Changing a nanobody against a bacterial WYL domain protein

The target, a WYL domain containing protein from bacteria: MIPKTREEAIQRLSANLCEVVFRKKTTGDVRQMECTLDPQHMPIGTFQSLGNLDRYELQSDIVPVWDTGKSAWRSFDIKTVLNFDVISE

The starting nanobody (both chains are numbered sequentially): QVQLQESGGGLVQPGGSLTLSCAASGYPWYTFVQGWFRQAPGKENEGVAAILWINDRTTYADSVKGRFTISRDNAKDTVYLRMNSLKPEDTAIYYCASFGSFFIPAKPYDYWGQGTQVTVSS

Computed backbone of the complex, before any changes:
Amino acid sequence: MIPKTREEAIQRLSANLCEVVFRKKTTGDVRQMECTLDPQHMPIGTFQSLGNLDRYELQSDIVPVWDTGKSAWRSFDIKTVLNFDVISE
Amino acid sequence: QVQLQESGGGLVQPGGSLTLSCAASGYPWYTFVQGWFRQAPGKENEGVAAILWINDRTTYADSVKGRFTISRDNAKDTVYLRMNSLKPEDTAIYYCASFGSFFIPAKPYDYWGQGTQVTVSS
Repeated sequence: MIPKTREEAIQRLSANLCEVVFRKKTTGDVRQMECTLDPQHMPIGTFQSLGNLDRYELQSDIVPVWDTGKSAWRSFDIKTVLNFDVISE
Repeated sequence: QVQLQESGGGLVQPGGSLTLSCAASGYPWYTFVQGWFRQAPGKENEGVAAILWINDRTTYADSVKGRFTISRDNAKDTVYLRMNSLKPEDTAIYYCASFGSFFIPAKPYDYWGQGTQVTVSS
């Protein structure tokens, strides 16, 4: 089920490893990402790199995540999500 | 501005216990995770324990699992690290840190305390 709000997405990501499929507005490309905000699915040191995220202005639709496949902080726009699945609790 | 102040460090014998406190003032409403980090002489800074603001989920370095417990008191804006069964290799300067994730300007939302020394020795 696709979260309807940024806050709902963050709550789900904070307790789970998820697969998110979304469309990048700049290119139209569809991206698939295994991602999380749950510390139990992240190396402990990842929080020290949180300040290295791109300088997205805080907006009501942007969700920051740890991309487990690329071992990097990423973000997506909740309004462009095409699929949102929990992979692991 | 956010300020973090550690306390509770000191000298303790192997097998002993300490509880560290991290009091926050000027607390940012956008904090995502709070944690404890440590640096021993000649070593890089390493994460020890972290707790998420939104749901209190925790994680620990493998070297401290079962011995250390991170917890949070929202009413006091304070995060704790209870350290049991302390070993000489736990000797380090311990830092409290706060990281804002949801409203990430680059660096200004990474807040670090000044550190408190923990020494485990006979």

All structures and binding changes here are computed predictions, not observations.

1. What does Y109S do in the binder's CDR3, where Tyr109 makes no lasting contact with the target? Result: Predicted binding is improved, and this becomes the running best. Ser109 makes no lasting contact either, so the contacts leave the gain unexplained.

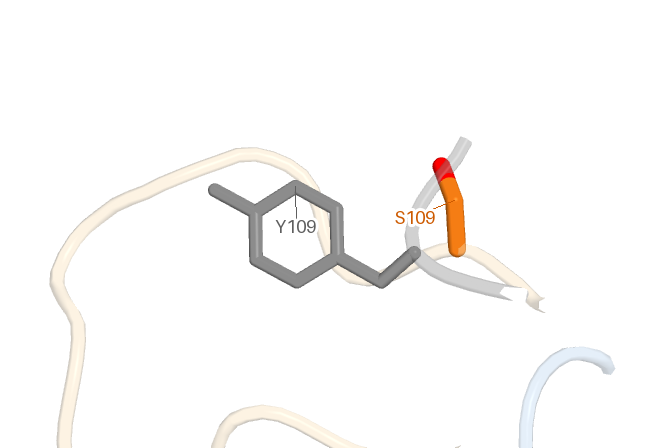
Y109S, with no target residue near enough to draw; close-ups show old side chains in gray, new ones in orange and target residues in blue. In every panel, a dashed line is a polar contact in that particular model; the text goes by what most predictions agree on, which may be fewer bonds.

2. Next door, Asp110 grazes the target's Gln48 and Gly51. How does D110S fare? Result: Predicted binding is essentially unchanged, and the change is not kept. Ser110 sits clear of the target, while the binder's Ser109 gains a hydrogen bond to target Asp54. The aspartate seems to contribute little.

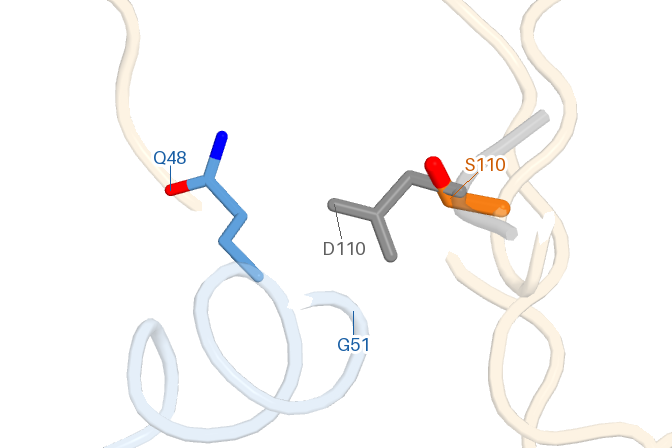
D110S beside target Gln48 and Gly51.

3. Phe99 in CDR3 rests against the target's Phe47, Gln48 and Leu50. What happens when F99Y adds a hydroxyl? Result: Predicted binding is weaker, so the running best stands. Tyr99 keeps the first two contacts but loses Leu50, and binder Asn45 loses its hydrogen bond to target Gln48. A longer, more polar side chain may fit poorly against this largely hydrophobic patch.

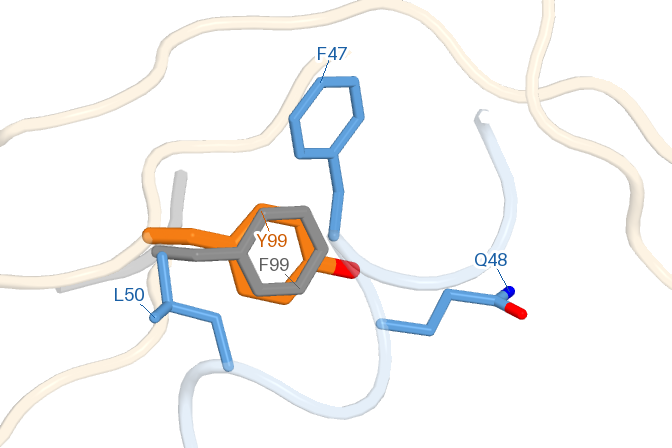
F99Y with target Phe47, Gln48 and Leu50.

4. What if D110G removes the side chain of Asp110, which lightly contacts target Gln48 and Gly51? Result: The change is predicted to be tolerated, without benefit, and is left behind. Gly110 brushes target Asp54, while binder Phe32 and Phe102 lose contact with target Phe47 and Leu50, respectively. Again the aspartate looks dispensable.

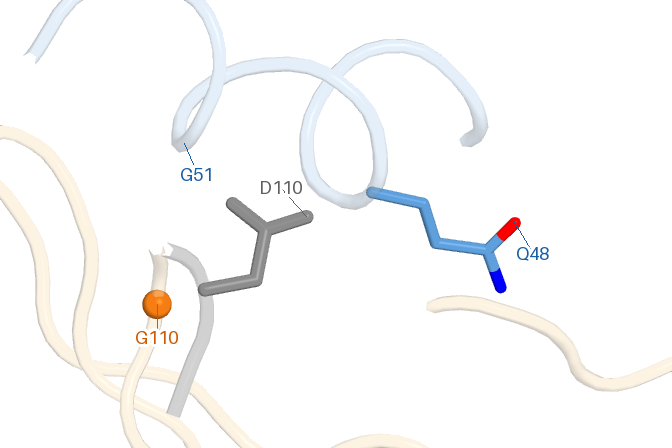
D110G near target Gln48 and Gly51.

5. Arg57 in CDR2 lies against the target's Ala15, Asp38 and Pro39, forming a salt bridge with Asp38 and a hydrogen bond to Gln40. Phe99 contacts target Phe47, Gln48 and Leu50. How do R57Y and F99L perform together? Result: The design greatly underperforms in silico and is dropped. It cannot be placed reliably on the target. Losing the salt bridge is a plausible cause, but this design cannot separate the two changes.

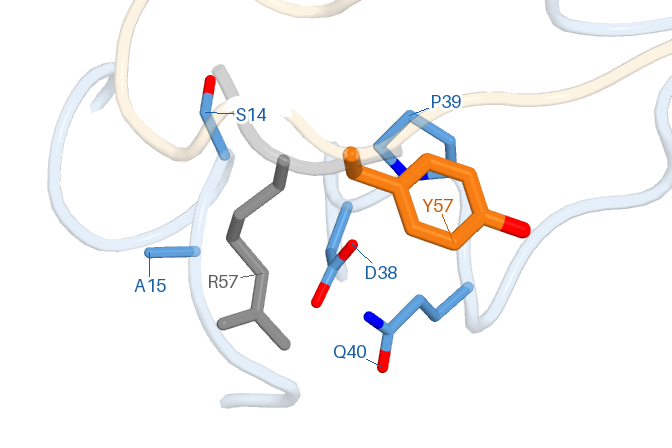
R57Y with target Ser14, Ala15, Asp38, Pro39 and Gln40.

6. What about R57I alone, which puts a branched hydrocarbon where Arg57 meets target Ala15, Asp38, Pro39 and Gln40? Result: Predicted binding is sharply reduced, and Arg57 stays. No trustworthy binding arrangement emerges. Isoleucine offers neither a positive charge nor a side-chain hydrogen bond donor, which this site probably needs.

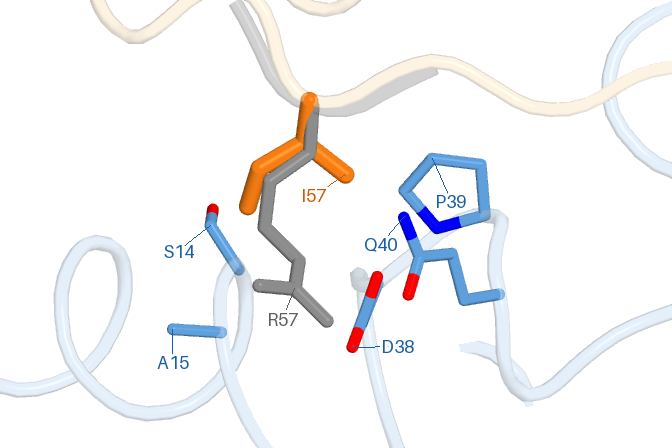
R57I overlaid on the earlier design's pose, with target Ser14, Ala15, Asp38, Pro39 and Gln40.

7. And F99L alone, replacing the ring that contacts target Phe47, Gln48 and Leu50? Result: This design outperforms the running best in silico and replaces it. Leu99 retains only Leu50, while binder Phe32 and Trp112 lose contact with target Phe47 and Gln48, respectively. The lost contacts do not explain the gain; perhaps a smaller nonpolar side chain simply fits more easily. This also points to R57Y as the trouble in design 5.

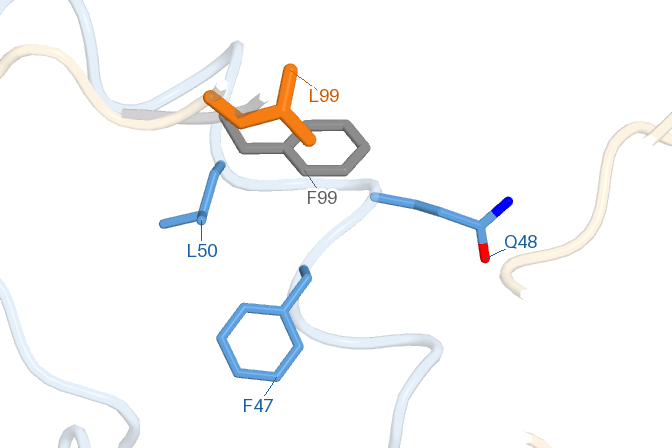
F99L with target Phe47, Gln48 and Leu50.

8. Phe32 in CDR1 now touches target Leu37 and Leu50, and Arg57 still pairs with target Asp38 beside Ala15 and Pro39. What follows from F32E with R57Y? Result: The pair is predicted to be severely damaging and is discarded. The modelled complex is too uncertain to read. A charge beside two leucines could be costly, but losing the arginine might account for everything.

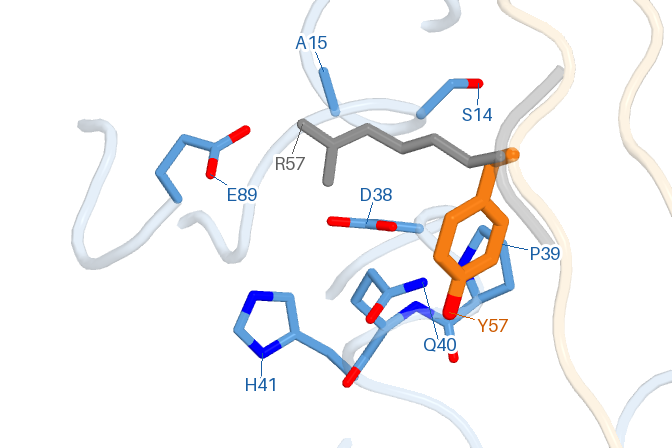
R57Y superimposed on the earlier design's pose, with target Ser14, Ala15, Asp38 to His41, and Glu89.

9. Leu99 contacts target Leu50, while Asp110 now hydrogen-bonds to the backbone of target Gly51 and lies near the like-charged Asp54. What do L99W and D110Y do? Result: Predicted binding is much weaker, and neither is kept. Trp99 reaches target Leu50 and Leu53, Tyr110 meets Gly51, and binder Phe103 picks up target Glu7. However, binder Asn45 loses its hydrogen bond to target Gln48. The two large rings may crowd this helix, though their shares of the loss are unknown.

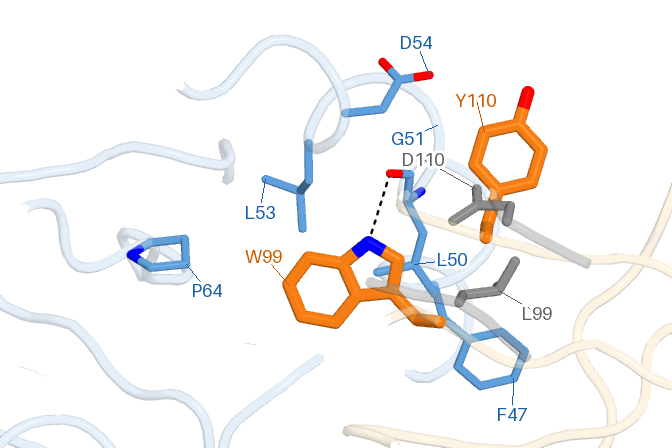
L99W and D110Y with target Phe47, Leu50, Gly51, Leu53, Asp54 and Pro64.

10. Ile54 in CDR2 sits against target Gln11, and Phe103 in CDR3 against target Ile10. How do I54L and F103Y compare with them? Result: The pair is expected to hurt binding, so the running best stays. Both contacts persist, and the binder even gains others with target Phe47 and Leu37. The contacts do not account for the decline, and neither change is isolated.

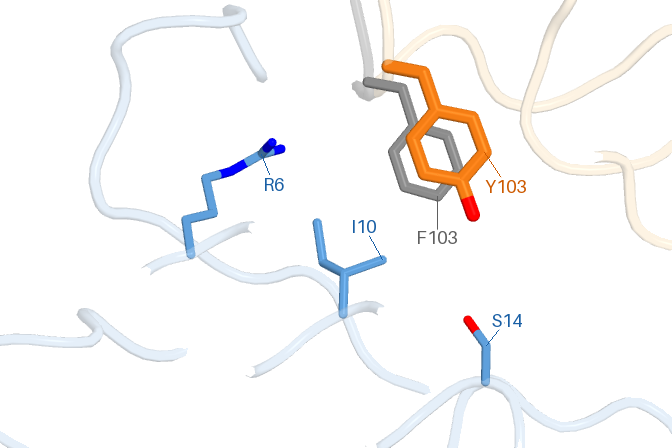
F103Y with target Arg6, Ile10 and Ser14.

11. Ala50 in CDR2 touches the target's Phe47. What comes of enlarging it with A50V? Result: The change is expected to help binding and joins the running best. Val50 keeps Phe47 and also reaches target Ile44. Its two extra methyl groups probably fill spare room between these hydrophobic residues.

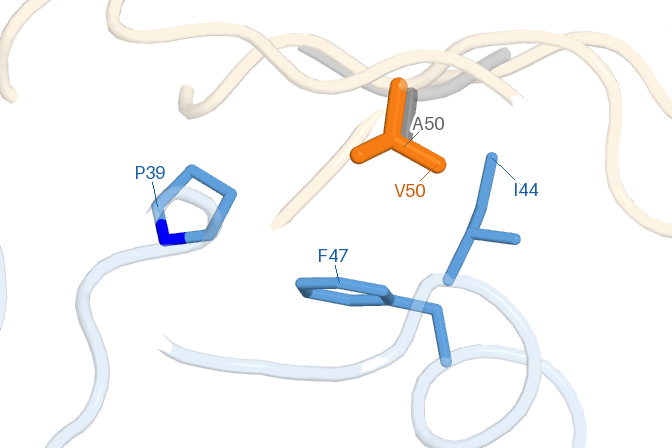
A50V with target Pro39, Ile44 and Phe47.

12. What does R57Y do by itself, where Arg57 contacts target Ala15 and Pro39 and bonds to Asp38 and Gln40? Result: Predicted binding is greatly reduced, and the change is rejected. No reliable placement is found. Tyrosine can donate a hydrogen bond but, like isoleucine, lacks the charge, suggesting that the salt bridge is central.

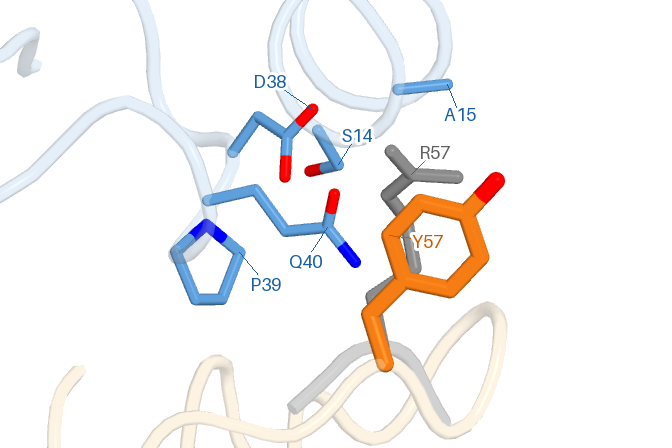
R57Y among target Ser14, Ala15, Asp38, Pro39 and Gln40.

13. Asn55 in CDR2 hydrogen-bonds to the backbone of target Ser14. What is the effect of N55D, nearly identical in shape? Result: It is predicted to be highly damaging, so Asn55 remains. The binder's position becomes uncertain. Asparagine's amide likely donates to a backbone carbonyl, which a charged aspartate cannot do.

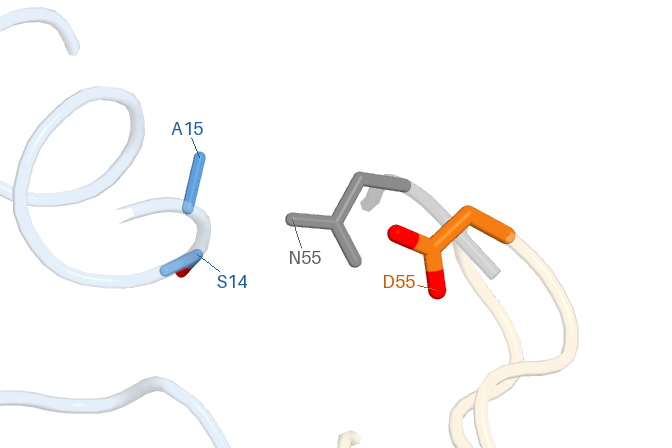
N55D beside target Ser14 and Ala15.

14. Thr58 in CDR2 only skims target Pro39 and Gln40, as Pro105 in CDR3 does target Leu58. What happens with T58S and P105A? Result: Predicted binding is stronger, and both enter the running best. Ser58 keeps the same faint contacts, and Ala105 has no persistent ones. Removing proline might let the loop settle differently, but the contacts show no cause and neither change can be credited alone.

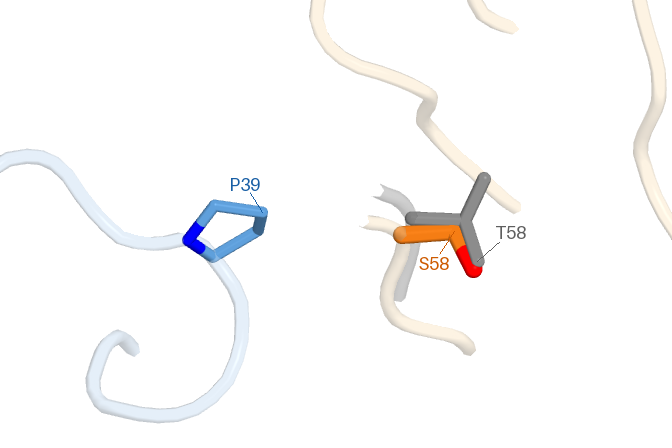
T58S near target Pro39.

15. Ile54 contacts target Gln11, whereas Ile104 in CDR3 has no regular partner. How does I54L with I104G fare? Result: It underperforms in silico and is set aside. Leu54 leaves Gln11 and just grazes target Ile10 and Ser14, while Gly104 brushes target Leu58. Binder Phe103 loses target Leu37 and Pro64, and binder Gly47 loses its backbone hydrogen bond to target Gln48. Glycine may loosen CDR3, though I54L could also contribute.

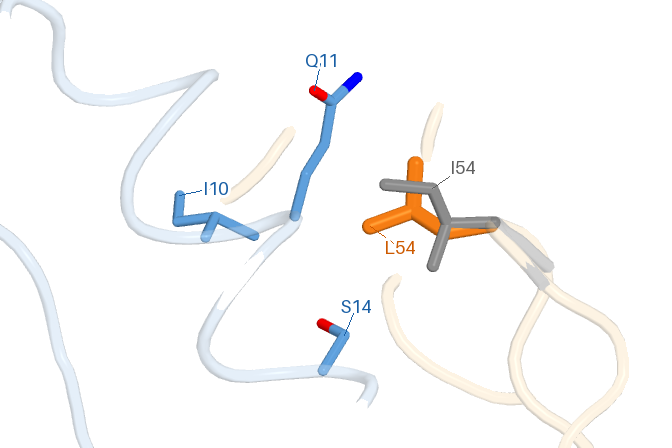
I54L with target Ile10, Gln11 and Ser14.

16. Leu52 in CDR2 touches target Ser14 and Pro39, while Ser101 in CDR3 makes no sustained contact. What do L52V and S101L bring? Result: Predicted binding is reduced, and both are dropped. Val52 keeps only Pro39. Leu101 reaches target Leu37 and Pro64, but binder Phe103 loses those same residues, suggesting an exchange of contacts. New contacts from binder Phe32 and Phe102 do not rescue the design.

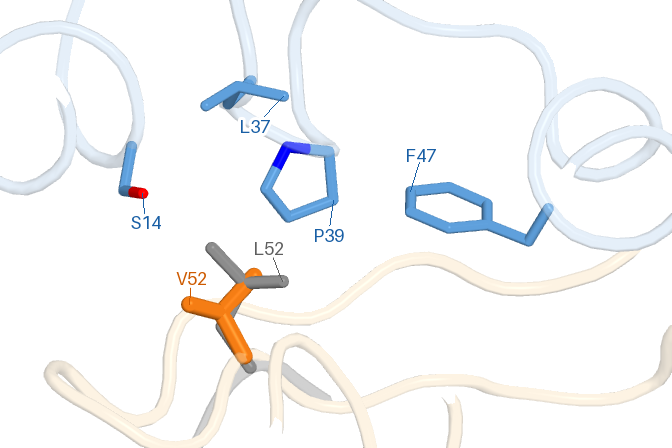
L52V with target Ser14, Leu37, Pro39 and Phe47.

17. Lys107 in CDR3 lies at the edge of target Leu58. Does K107L make a difference? Result: Predicted binding is about unchanged, so the running best is retained. Leu107 is just as marginal, and binder Gly47 loses its backbone hydrogen bond to target Gln48. This position seems too peripheral for added hydrophobicity to matter.

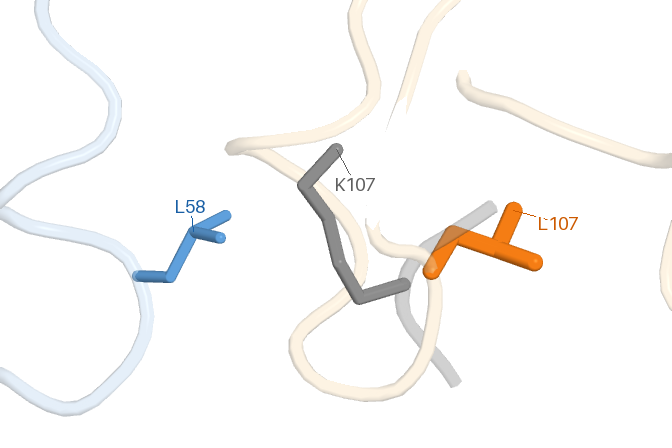
K107L near target Leu58.

18. What does L52V do alone, shortening the residue that spans target Ser14 and Pro39? Result: Predicted binding is weaker, and Leu52 stays. Val52 again loses Ser14, although binder Ile54 picks it up and binder Asp110 gains a hydrogen bond to the backbone of target Gly51. Leucine's reach appears to matter, and this change could explain the loss in design 16.

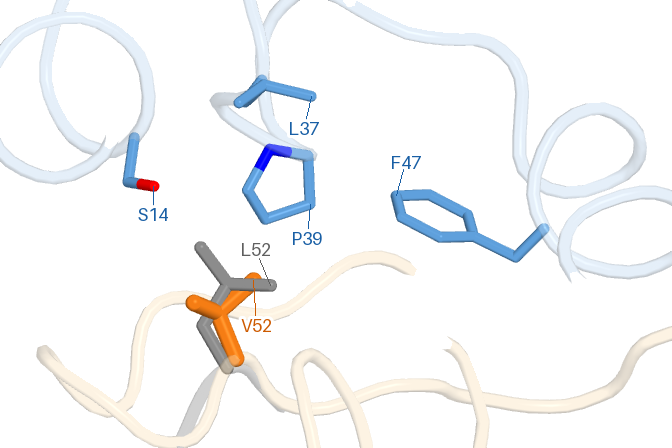
L52V alone, with target Ser14, Leu37, Pro39 and Phe47.

19. Phe103 nestles among target Ile10, Leu37, Leu53 and Pro64, while Ile104 has no stable contact. What results from F103P with I104G? Result: The pair is expected to hurt binding and is not adopted. Pro103 keeps only Pro64 and adds a backbone hydrogen bond to target Arg6; Gly104 makes only glancing contacts. Binder Gly47 again loses its bond to target Gln48. Removing the ring from this hydrophobic cluster is a likely cost, but the glycine may share it.

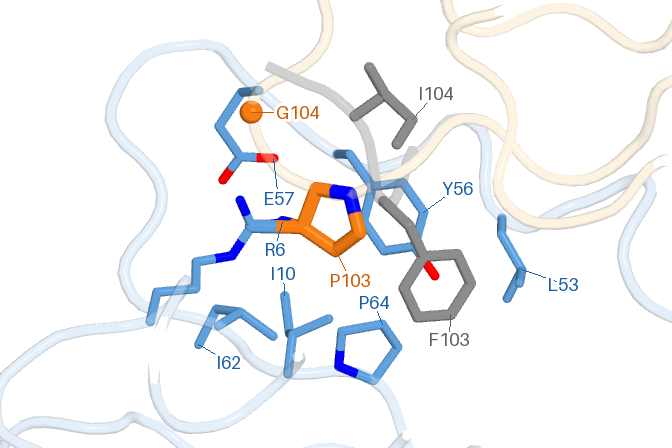
F103P and I104G with target Arg6, Ile10, Leu53, Tyr56, Glu57, Ile62 and Pro64.

The overall best is design 14, carrying A50V, T58S, F99L, P105A and Y109S. Its predicted binding is much stronger than the start's, and its interface is modelled with confidence.

Its sequence: QVQLQESGGGLVQPGGSLTLSCAASGYPWYTFVQGWFRQAPGKENEGVAVILWINDRSTYADSVKGRFTISRDNAKDTVYLRMNSLKPEDTAIYYCASLGSFFIAAKPSDYWGQGTQVTVSS

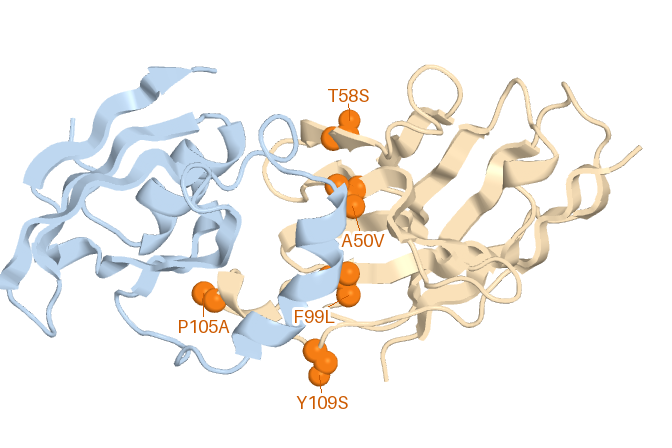
The whole final complex, with the target pale blue, the binder pale orange and side chains that differ from the start as orange spheres.

What does this target want? The predictions favor two polar anchors in CDR2: positively charged Arg57 facing target Asp38 and Gln40, and the neutral amide of Asn55 at the backbone of target Ser14. Every replacement tried at either position brings a large predicted loss.

Around them, the predictions favor nonpolar side chains of the appropriate size: valine at binder position 50 against target Ile44 and Phe47, leucine at 52 spanning target Ser14 and Pro39, and leucine over an aromatic ring at 99. In the final model, binder Phe103 fills the target's Ile10, Leu37, Leu53 and Pro64 cluster, binder Phe102 lies against target Leu53, Tyr56 and Leu58, and the framework's Asn45 and Gly47 hydrogen-bond to target Gln48. Serine is preferred to tyrosine at binder position 109, while 107 accepts leucine and 110 accepts small residues.

The predictions argue against removing the charge at binder position 57, making 55 acidic, shortening 52 or enlarging 99. F32E, I54L, I104G and the changes at 103 appear only in unfavorable combinations, so their individual effects remain unsettled.